Client: The target is DNA binding methylated-DNA--cysteine S-methyltransferase from Chytridiomycota incertae sedis: MAEYEDFRRKVLAAIRQIPEGKVTTYGHVAKLVGKPKHSRHVGAILRTLTRAEEGDVPWQRVINHRGRVSLRDPRDSVRRQAEILQAEGVEIHQDEWLQWTVSLRRHGWFPEARDIRL

The starting antibody Fv, numbered sequentially along each of its heavy (HC) and light (LC) chains, is: VH: EVQLQQPGPVLVKPGASVRMSCKASGYNFTNGGYNWVKQSHGKSLEWIGIIVPYNGKTKYNQKFKGKATLTVDTSSSTAYMELNSLTSEDSAVYYCTRSDFGTDKGVTLQYWGQGTSVTVSS VL: DVVLTQTPLSLPVNIGDQASISCKSTKSLLDSDGDNLLDWYLQKPGQSPQLLIYLASNRESGVPDRFSGSGSGTDFTLKISRVEAEDLGVYYCFQYINTATFGSGTKLEIK

Structure prediction before any mutation:
């Protein structure tokens, strides 16, 4: 209980620090908070954002490890997430299978844990 | 969860066209790609193409260009395939499938409809 | 066009036997991210195909651990460590490196 609430707080704190125009991965967020094997739990946390948290936490800046725009919640829109990222200056491409992708080399944000505040 | 509903068997005349539907329920219709797959009687599977509802773009197997036309109606969460100029070689079961975007599975045919049997008879 | 050749085309086995199905591609299925774009499907009699293995080696949720996929590049294998009666059907490999194609199928027959 207390461990989960602490994990959730740290996950949201890490995500709030992703700069506009940058993205990171679910796995890297998990690594930053000291739980590198818990990337699925990062996704679960983002599915439970309150309305206030959605306005404050840049959930759109978290994508999958292949650089694909990815669902945090099955009810969300992949198109909406991609459009928000484009408005933030993230260059969006389509792969040969028409999926929306972001260059992690150009737009990736992968700090070390010592470089962020939790 | 995603479910794909396809109509029951259809009987059509040679030279005609047929348009079959794939009604999606469950998660957001526009977060995936919709594929169509042909299975000729008792044999192999052939991928026909994919349509992405989010932007309406398509990709076709070269064999089916000019034969099949893929469209979507996002307001009804339905994907469509039209086959034209039907011959007996078009008699088959046609499956619709969905590939979820936003997973780590790639363009995997994750969800399958039950198939529509098309019989072209003289 | 990428051609997938499956062997054998028919595989008779007894319950409890190990089964092995080969899928060979005319072109490498390894993408620039290091993933092999090869899936395995099972079509049981009278049913739609169902996903078993994605990206060469990952079991789909709900697929028993007796199923395993392996291989890279052009050569891939699906193994069933102990065949059960419910495993009867036709197994297809499927690739999507550029366009998509299915293998010819391998019919698993009990007896």
């Amino acid at each position: 209980m207390a461990e989960y609430e602490d994990f959730r707080r740290k996950v949201l704190a890490a995500i709030r620090q992703i700069p506009e125009g940058k993205v990171t991965t679910y796995g890297h967020v998990a690594k930053l908070v000291g739980k590198p094997k818990h990337s699925r739990h990062v996704g679960a946390i983002l599915r439970t954002l309150t309305r206030a948290e959605e306005g404050d936490v840049p959930w759109q800046r978290v994508i999958n490890h292949r650089g694909r725009v990815s669902l945090r919640d099955p009810r969300d829109s992949v198109r909406r997430q991609a459009e928000i990222l484009q408005a933030e200056g993230v260059e969006i491409h389509q792969d040969e299978w028409l999926q929306w992708t972001v260059s992690l080399r150009r737009h990736g944000w992968f700090p070390e844990a010592r470089d962020i505040r939790l | 969860e995603v479910q794909l509903q396809q109509p029951g068997p259809v009987l059509v005349k040679p030279g005609a066209s047929v348009r079959m539907s794939c009604k999606a329920s469950g998660y957001n219709f526009t977060n995936g790609g919709y594929n169509w797959v042909k299975q000729s009687h008792g044999k192999s599977l052939e991928w026909i193409g994919i349509i992405v509802p989010y932007n309406g773009k398509t990709k076709y197997n070269q064999k089916f260009k000019g034969k099949a036309t893929l469209t979507v109606d996002t307001s009804s969460s339905t994907a469509y395939m039209e086959l034209n100029s039907l011959t007996s070689e078009d008699s088959a079961v046609y499956y619709c499938t969905r590939s979820d975007f936003g997973t780590d599975k790639g363009v995997t045919l994750q969800y399958w409809g039950q198939g529509t049997s098309v019989t072209v008879s003289s | 066009d990428v051609v997938l050749t499956q062997t054998p085309l028919s595989l008779p086995v007894n319950i409890g036997d190990q089964a092995s199905i080969s899928c060979k591609s005319t072109k490498s299925l390894l993408d620039s991210d290091g993933d092999n774009l090869l899936d395995w499907y099972l079509q049981k009699p009278g049913q739609s195909p169902q996903l078993l293995i994605y990206l060469a080696s990952n079991r789909e949720s709900g697929v028993p651990d007796r199923f395993s996929g392996s291989g890279s590049g052009t050569d891939f294998t699906l193994k069933i460590s102990r065949v059960e009666a419910e495993d009867l059907g036709v197994y297809y490999c499927f690739q999507y490196i550029n366009t998509a194609t299915f293998g010819s199928g391998t019919k698993l027959e009990i007896k």

Consultant: The structures and binding effects are all computed rather than measured, so they may be mistaken.

Client: Is binding enhanced by the variant with HC Y27I, Y54L and G106W?

Consultant: No, it is predicted to be diminished. In the parent sequence, HC Tyr27 rests against target Pro74, HC Tyr54 lies against target Arg79 and Trp100 and hydrogen-bonds to the latter, and HC Gly106 has no stable contact. The variant cannot be placed reliably on the target, and no single edit can be blamed.

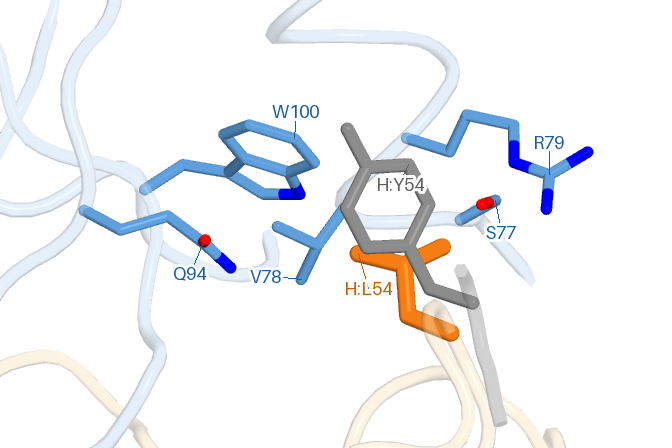
HC Y54L near target Val78, Arg79 and Trp100, with the old side chain gray, the new one orange and target residues blue. The close-ups each come from a single predicted structure, whose polar contacts are dashed; a bond that most other predictions lack is treated as absent in the text.

Client: Does HC K57A compromise binding relative to the parent sequence?

Consultant: No, the predictions roughly match. In CDR-H2, alanine keeps the lysine's contact with target Leu98 but loses its hydrogen bond to target Gln94, and HC Tyr54 slips off target Arg79. That hydrogen bond seems dispensable here. The edit is not kept.

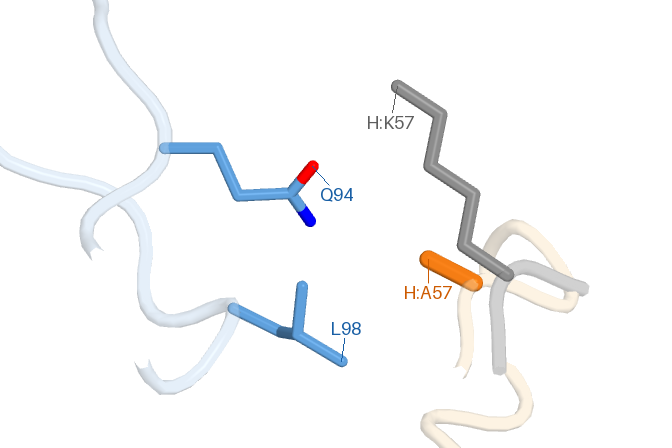
HC K57A with target Gln94 and Leu98.

Client: Would combining HC Y54I, K57A and T108S hurt the binder's grip?

Consultant: Yes, it should weaken binding. The edits remove the HC Tyr54 ring and the HC Lys57 amine, which hydrogen-bond to target Trp100 and Gln94 respectively; HC Thr108 has no lasting contact. No dependable pose emerges. K57A is tolerated alone, so the other edits or the combination are probably responsible.

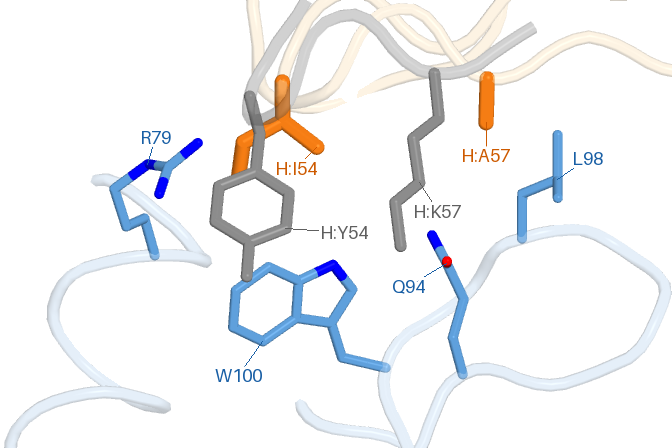
HC Y54I and K57A with target Arg79, Gln94, Leu98 and Trp100.

Client: True or false: HC T30E, Y54I and N55D together would favor binding.

Consultant: True, as modelled. HC Thr30 has no firm contact, whereas Glu30 forms a salt bridge with target Arg79. HC Ile54 gives up tyrosine's hydrogen bond to target Trp100 but stays against it and Arg79, adds Val78, and hydrogen-bonds to Arg79 through its own backbone. HC Asp55 hydrogen-bonds to target Gln94, which asparagine only grazes. Charge pairing and a closer nonpolar fit may both help, though the credit cannot be divided. This becomes the parent sequence.

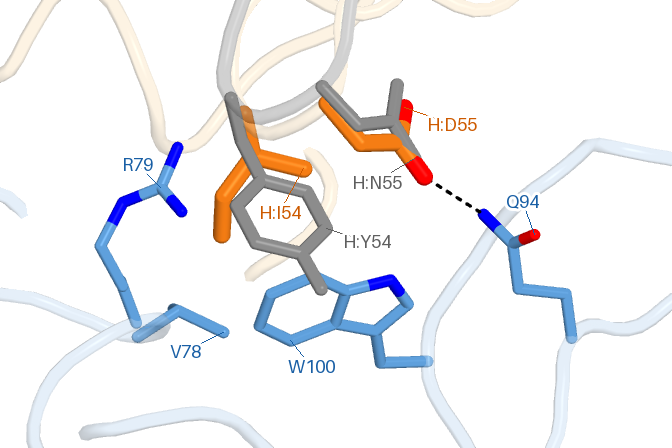
HC Y54I and N55D with target Val78, Arg79, Gln94 and Trp100.

Client: Is LC D35E likely to be harmful to binding?

Consultant: No, it is predicted to be neutral. Either acid in this CDR-L1 position lies against target Arg66 and forms a salt bridge with it, so the flexible arginine apparently accommodates the extra length. LC Asp35 stays.

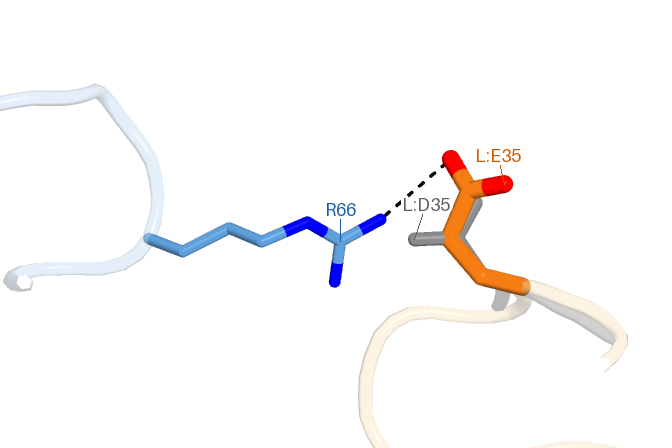
LC D35E with target Arg66.

Client: What is the expected binding outcome of HC N31K?

Consultant: Probably greatly diminished binding. HC Asn31, in CDR-H1, hydrogen-bonds to the backbone of target Pro74, Asp76 and Val78. With lysine, the complex has no trustworthy pose. A short amide can both donate and accept hydrogen bonds, and a long, charged chain presumably cannot reproduce that fit.

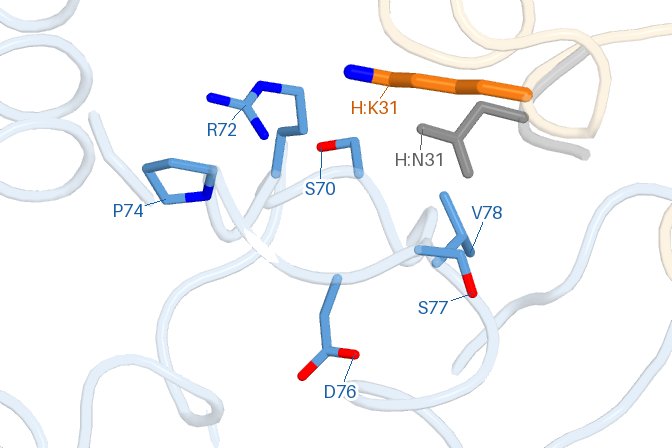
HC N31K with target Pro74, Asp76, Ser77 and Val78.

Client: Is binding enhanced by the LC D33Y variant?

Consultant: Yes, the prediction is enhanced binding. LC Asp33 forms a salt bridge with target Arg66. Tyrosine sacrifices that but lies against both His65 and Arg66 and hydrogen-bonds to the Arg66 backbone. With LC Asp35 nearby to supply negative charge, a broad ring may be worth more than another acid. The edit joins the parent sequence.

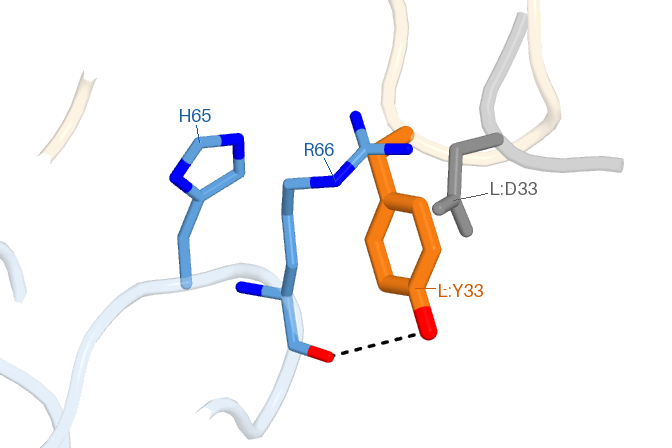
LC D33Y with target His65 and Arg66.

Client: Does HC I54E compromise binding relative to the parent sequence?

Consultant: Yes, it is computed to compromise it. Glutamate gains a salt bridge with target Arg79 and still touches Trp100, but loses isoleucine's contact with Val78 and the backbone hydrogen bond to Arg79. A charge seems a poor trade for nonpolar packing in this CDR-H2 position.

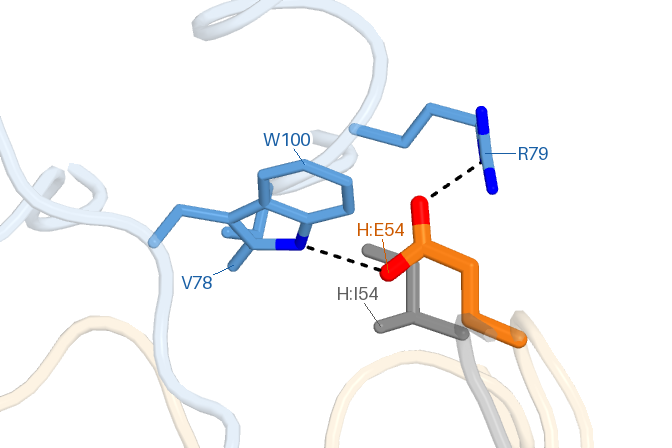
HC I54E with target Val78, Arg79 and Trp100.

Client: Would HC D55L and D104N with LC I97V hurt the grip?

Consultant: Yes, predicted binding weakens sharply. HC Leu55 touches target Gln94 but cannot make aspartate's hydrogen bond. HC Asn104 brushes target Asn64 and His65, where aspartate has no stable contact. LC Val97 skims target Glu96, as isoleucine does, and also Trp97. The lost hydrogen bond is a suspect, as is the removal of negative charge, but neither is isolated.

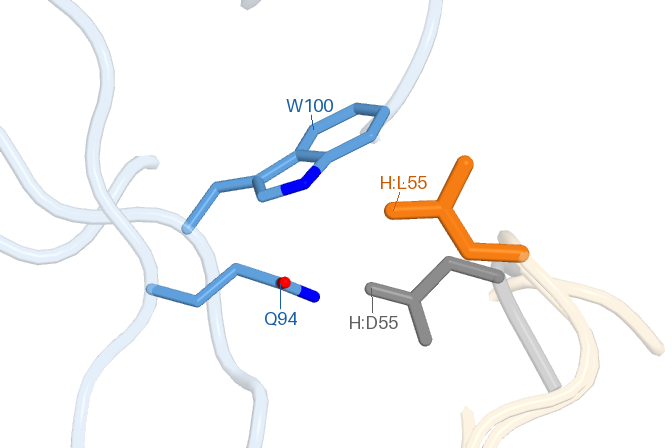
HC D55L with target Gln94 and Trp100.

Client: True or false: HC D55W would favor binding over the parent sequence.

Consultant: False; it is expected to disfavor binding. Tryptophan spreads across target Gln94, Leu98 and Trp100 and hydrogen-bonds to the Leu98 backbone, but loses aspartate's bond to Gln94. The wider contact apparently fails to make up for losing a small, charged, polar group.

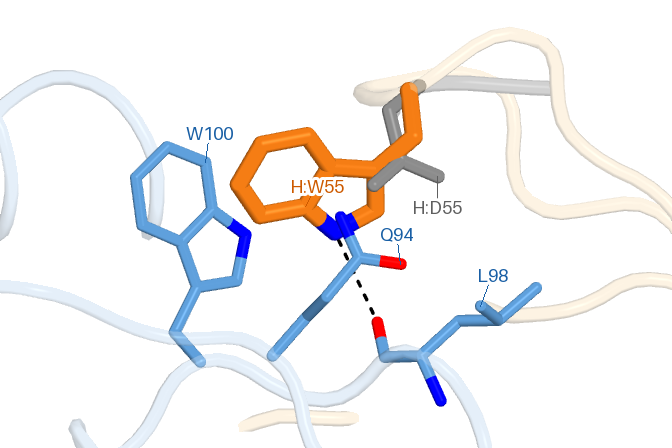
HC D55W with target Gln94, Leu98 and Trp100.

Client: Are HC N31G and K57N with LC D31P likely to be harmful?

Consultant: Yes, likely very harmful in the predictions. The edits remove the HC Asn31 amide that holds the backbone of target Asp76 and Val78, the HC Lys57 side chain that meets target Gln94 and Leu98, and the LC Asp31 acid that pairs with target Arg66. No reliable pose remains, and the separate costs are unknown.

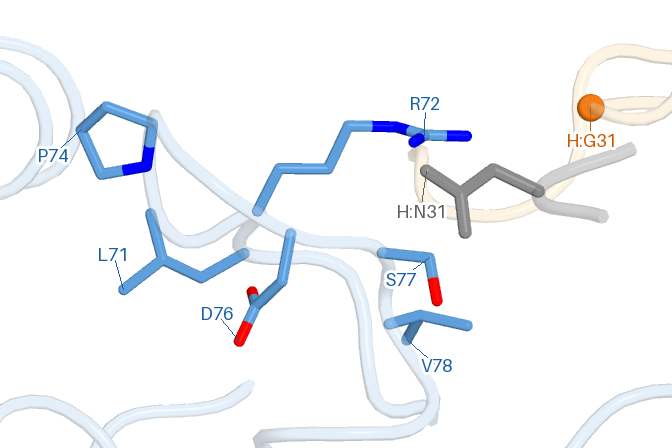
HC N31G with target Leu71, Pro74, Asp76 and Val78.

Client: What is the expected binding outcome of HC D55H?

Consultant: Probably diminished binding. Histidine keeps a hydrogen bond to target Gln94, and also touches Leu98 and bonds to its backbone, so the contacts do not explain the decline. Taken with the leucine and tryptophan variants, it suggests that aspartate's charge or small size matters beyond the hydrogen bond.

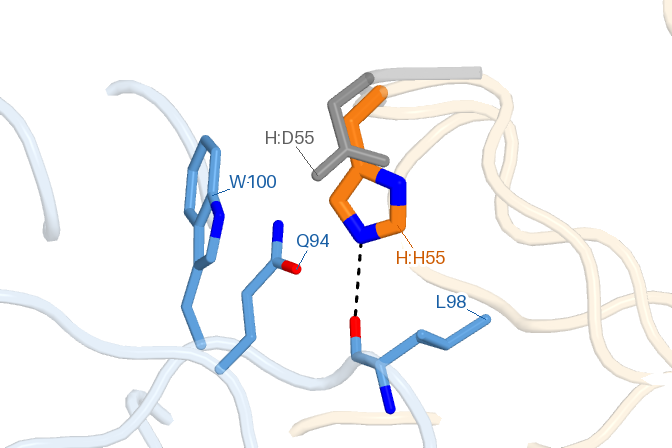
HC D55H with target Gln94, Leu98 and Trp100.

Client: Is binding enhanced by the HC V52A variant?

Consultant: Yes, enhanced, according to the model. Like valine, alanine touches target Leu98 from CDR-H2. Around it, HC Phe101 gains contact with Leu98 while HC Lys57 loses it. The smaller side chain may let that leucine settle toward the CDR-H3 ring. The edit is carried into the parent sequence.

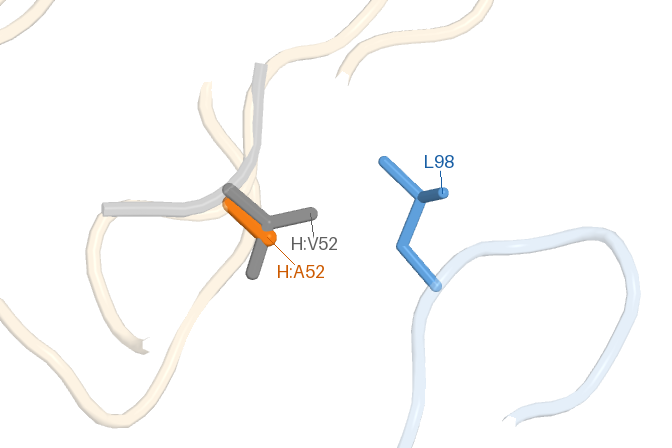
HC V52A with target Leu98.

Client: Does HC N31R compromise binding relative to the parent sequence?

Consultant: Yes, severely, as predicted. Arginine retains contact with target Leu71 but loses asparagine's packing against Val78 and its hydrogen bonds to the Asp76 and Val78 backbone. HC Tyr27 also leaves target Pro74, and HC Ile54 leaves Val78. As with lysine, a long positive side chain seems unsuited here, and it may push its neighbors away.

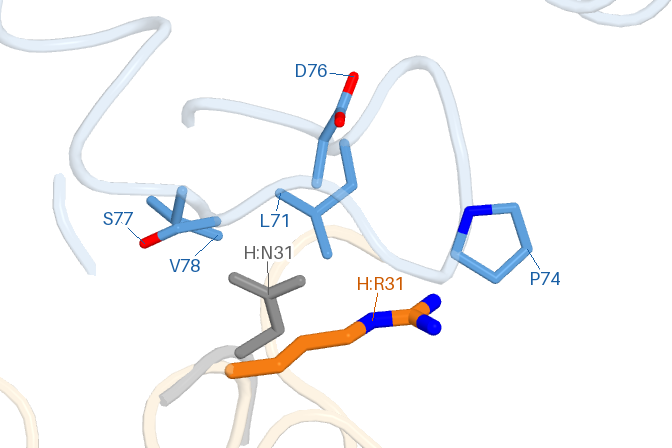
HC N31R with target Leu71, Pro74, Asp76 and Val78.

Client: Would HC D100G, F101L and V107R hurt the grip?

Consultant: Yes, the computed grip weakens. In CDR-H3, HC Phe101 lies against target Leu98 and Gln99, whereas leucine merely grazes Arg68. HC Gly100 bonds to target Arg68 through its backbone, replacing aspartate's faint contact with Gln99. HC Arg107 stays against target Trp97, like valine, and adds a hydrogen bond to its backbone.

Elsewhere, HC Asp104 gains a salt bridge with target Arg40, but HC Ile50 loses target Trp97 and HC Gly102 trades its backbone bond to target Gln99 for one to Arg68. The loop seems to shift away from Leu98 and Gln99, though which edit drives this is unclear.

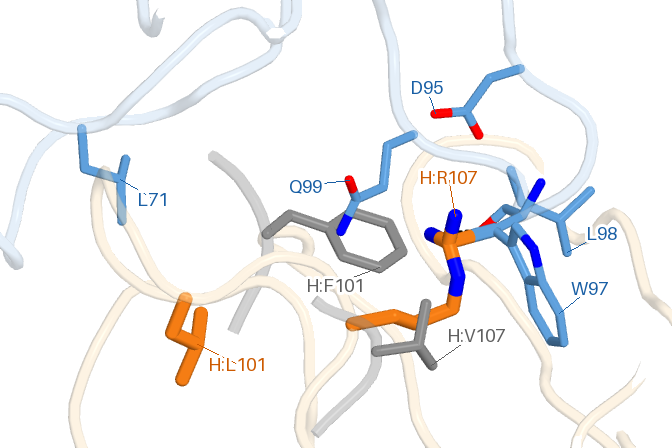
HC V107R and F101L with target Trp97, Leu98 and Gln99.

Client: True or false: relative to the parent sequence, HC I54L would favor binding.

Consultant: False; predicted binding is about the same. Leucine reproduces isoleucine's packing against target Val78, Arg79 and Trp100, and the backbone hydrogen bond to Arg79. Either branched hydrocarbon appears to fit here, although both also occur in earlier combinations that fare worse. HC Ile54 stays.

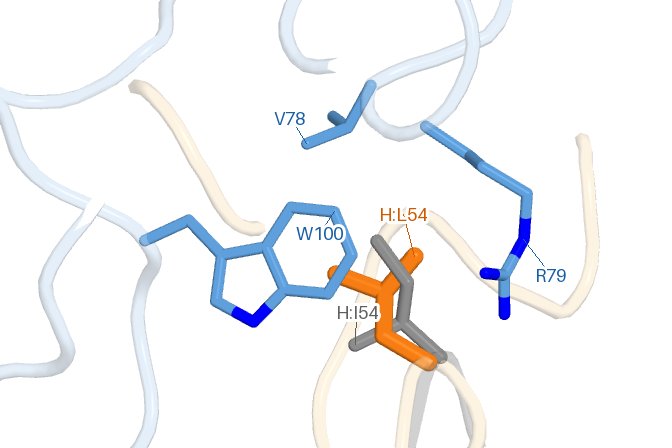
HC I54L with target Val78, Arg79 and Trp100.

Client: Is HC S99T likely to be harmful to binding?

Consultant: No, likely neutral in the model. Neither residue at this CDR-H3 position makes lasting contact with the target. HC Ile50 picks up target Leu98 without evident benefit, and the edit is not kept.

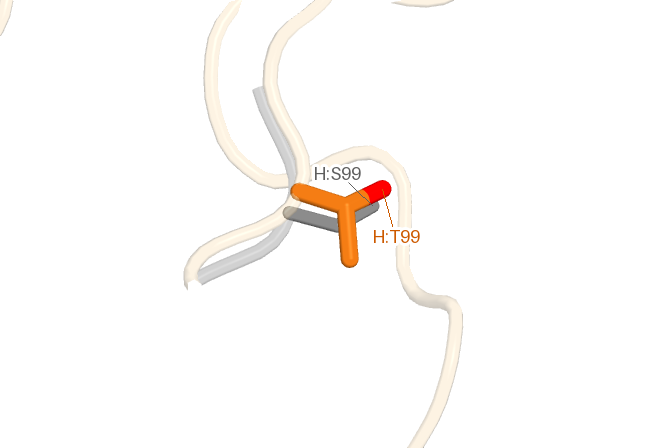
HC S99T, with no target residue close enough to be drawn.

Client: Which design is best overall?

Consultant: The one carrying HC T30E, V52A, Y54I and N55D with LC D33Y. It is predicted to bind far better than the start, with moderate confidence in the modelled interface. Its sequence is: VH: EVQLQQPGPVLVKPGASVRMSCKASGYNFENGGYNWVKQSHGKSLEWIGIIAPIDGKTKYNQKFKGKATLTVDTSSSTAYMELNSLTSEDSAVYYCTRSDFGTDKGVTLQYWGQGTSVTVSS VL: DVVLTQTPLSLPVNIGDQASISCKSTKSLLDSYGDNLLDWYLQKPGQSPQLLIYLASNRESGVPDRFSGSGSGTDFTLKISRVEAEDLGVYYCFQYINTATFGSGTKLEIK

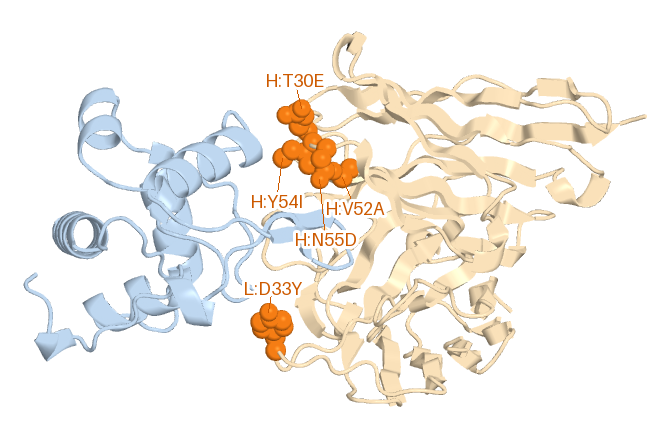
The whole final complex, with the target pale blue, the binder pale orange and side chains that differ from the start as orange spheres.

Client: What does this target want from a binder?

Consultant: The predictions favor nonpolar cover for target Trp97, from HC Trp47, Ile50 and Val107 and LC Tyr96, and for target Leu98, from a small residue at HC 52 alongside HC Phe101. They favor asparagine at HC 31 against the backbone of target Asp76 and Val78, isoleucine or leucine at HC 54 against target Val78, Arg79 and Trp100, and aspartate at HC 55 facing target Gln94. Target Arg66 suits tyrosine at LC 33 with acids at LC 31 and 35. Target Arg79 pairs with HC Glu30, though that edit is never tested alone.

They disfavor long positive side chains at HC 31, glutamate at HC 54, bulky rings at HC 55, and probably changes that draw CDR-H3 away from target Leu98 and Gln99. An extra contact or salt bridge does not by itself improve predicted binding.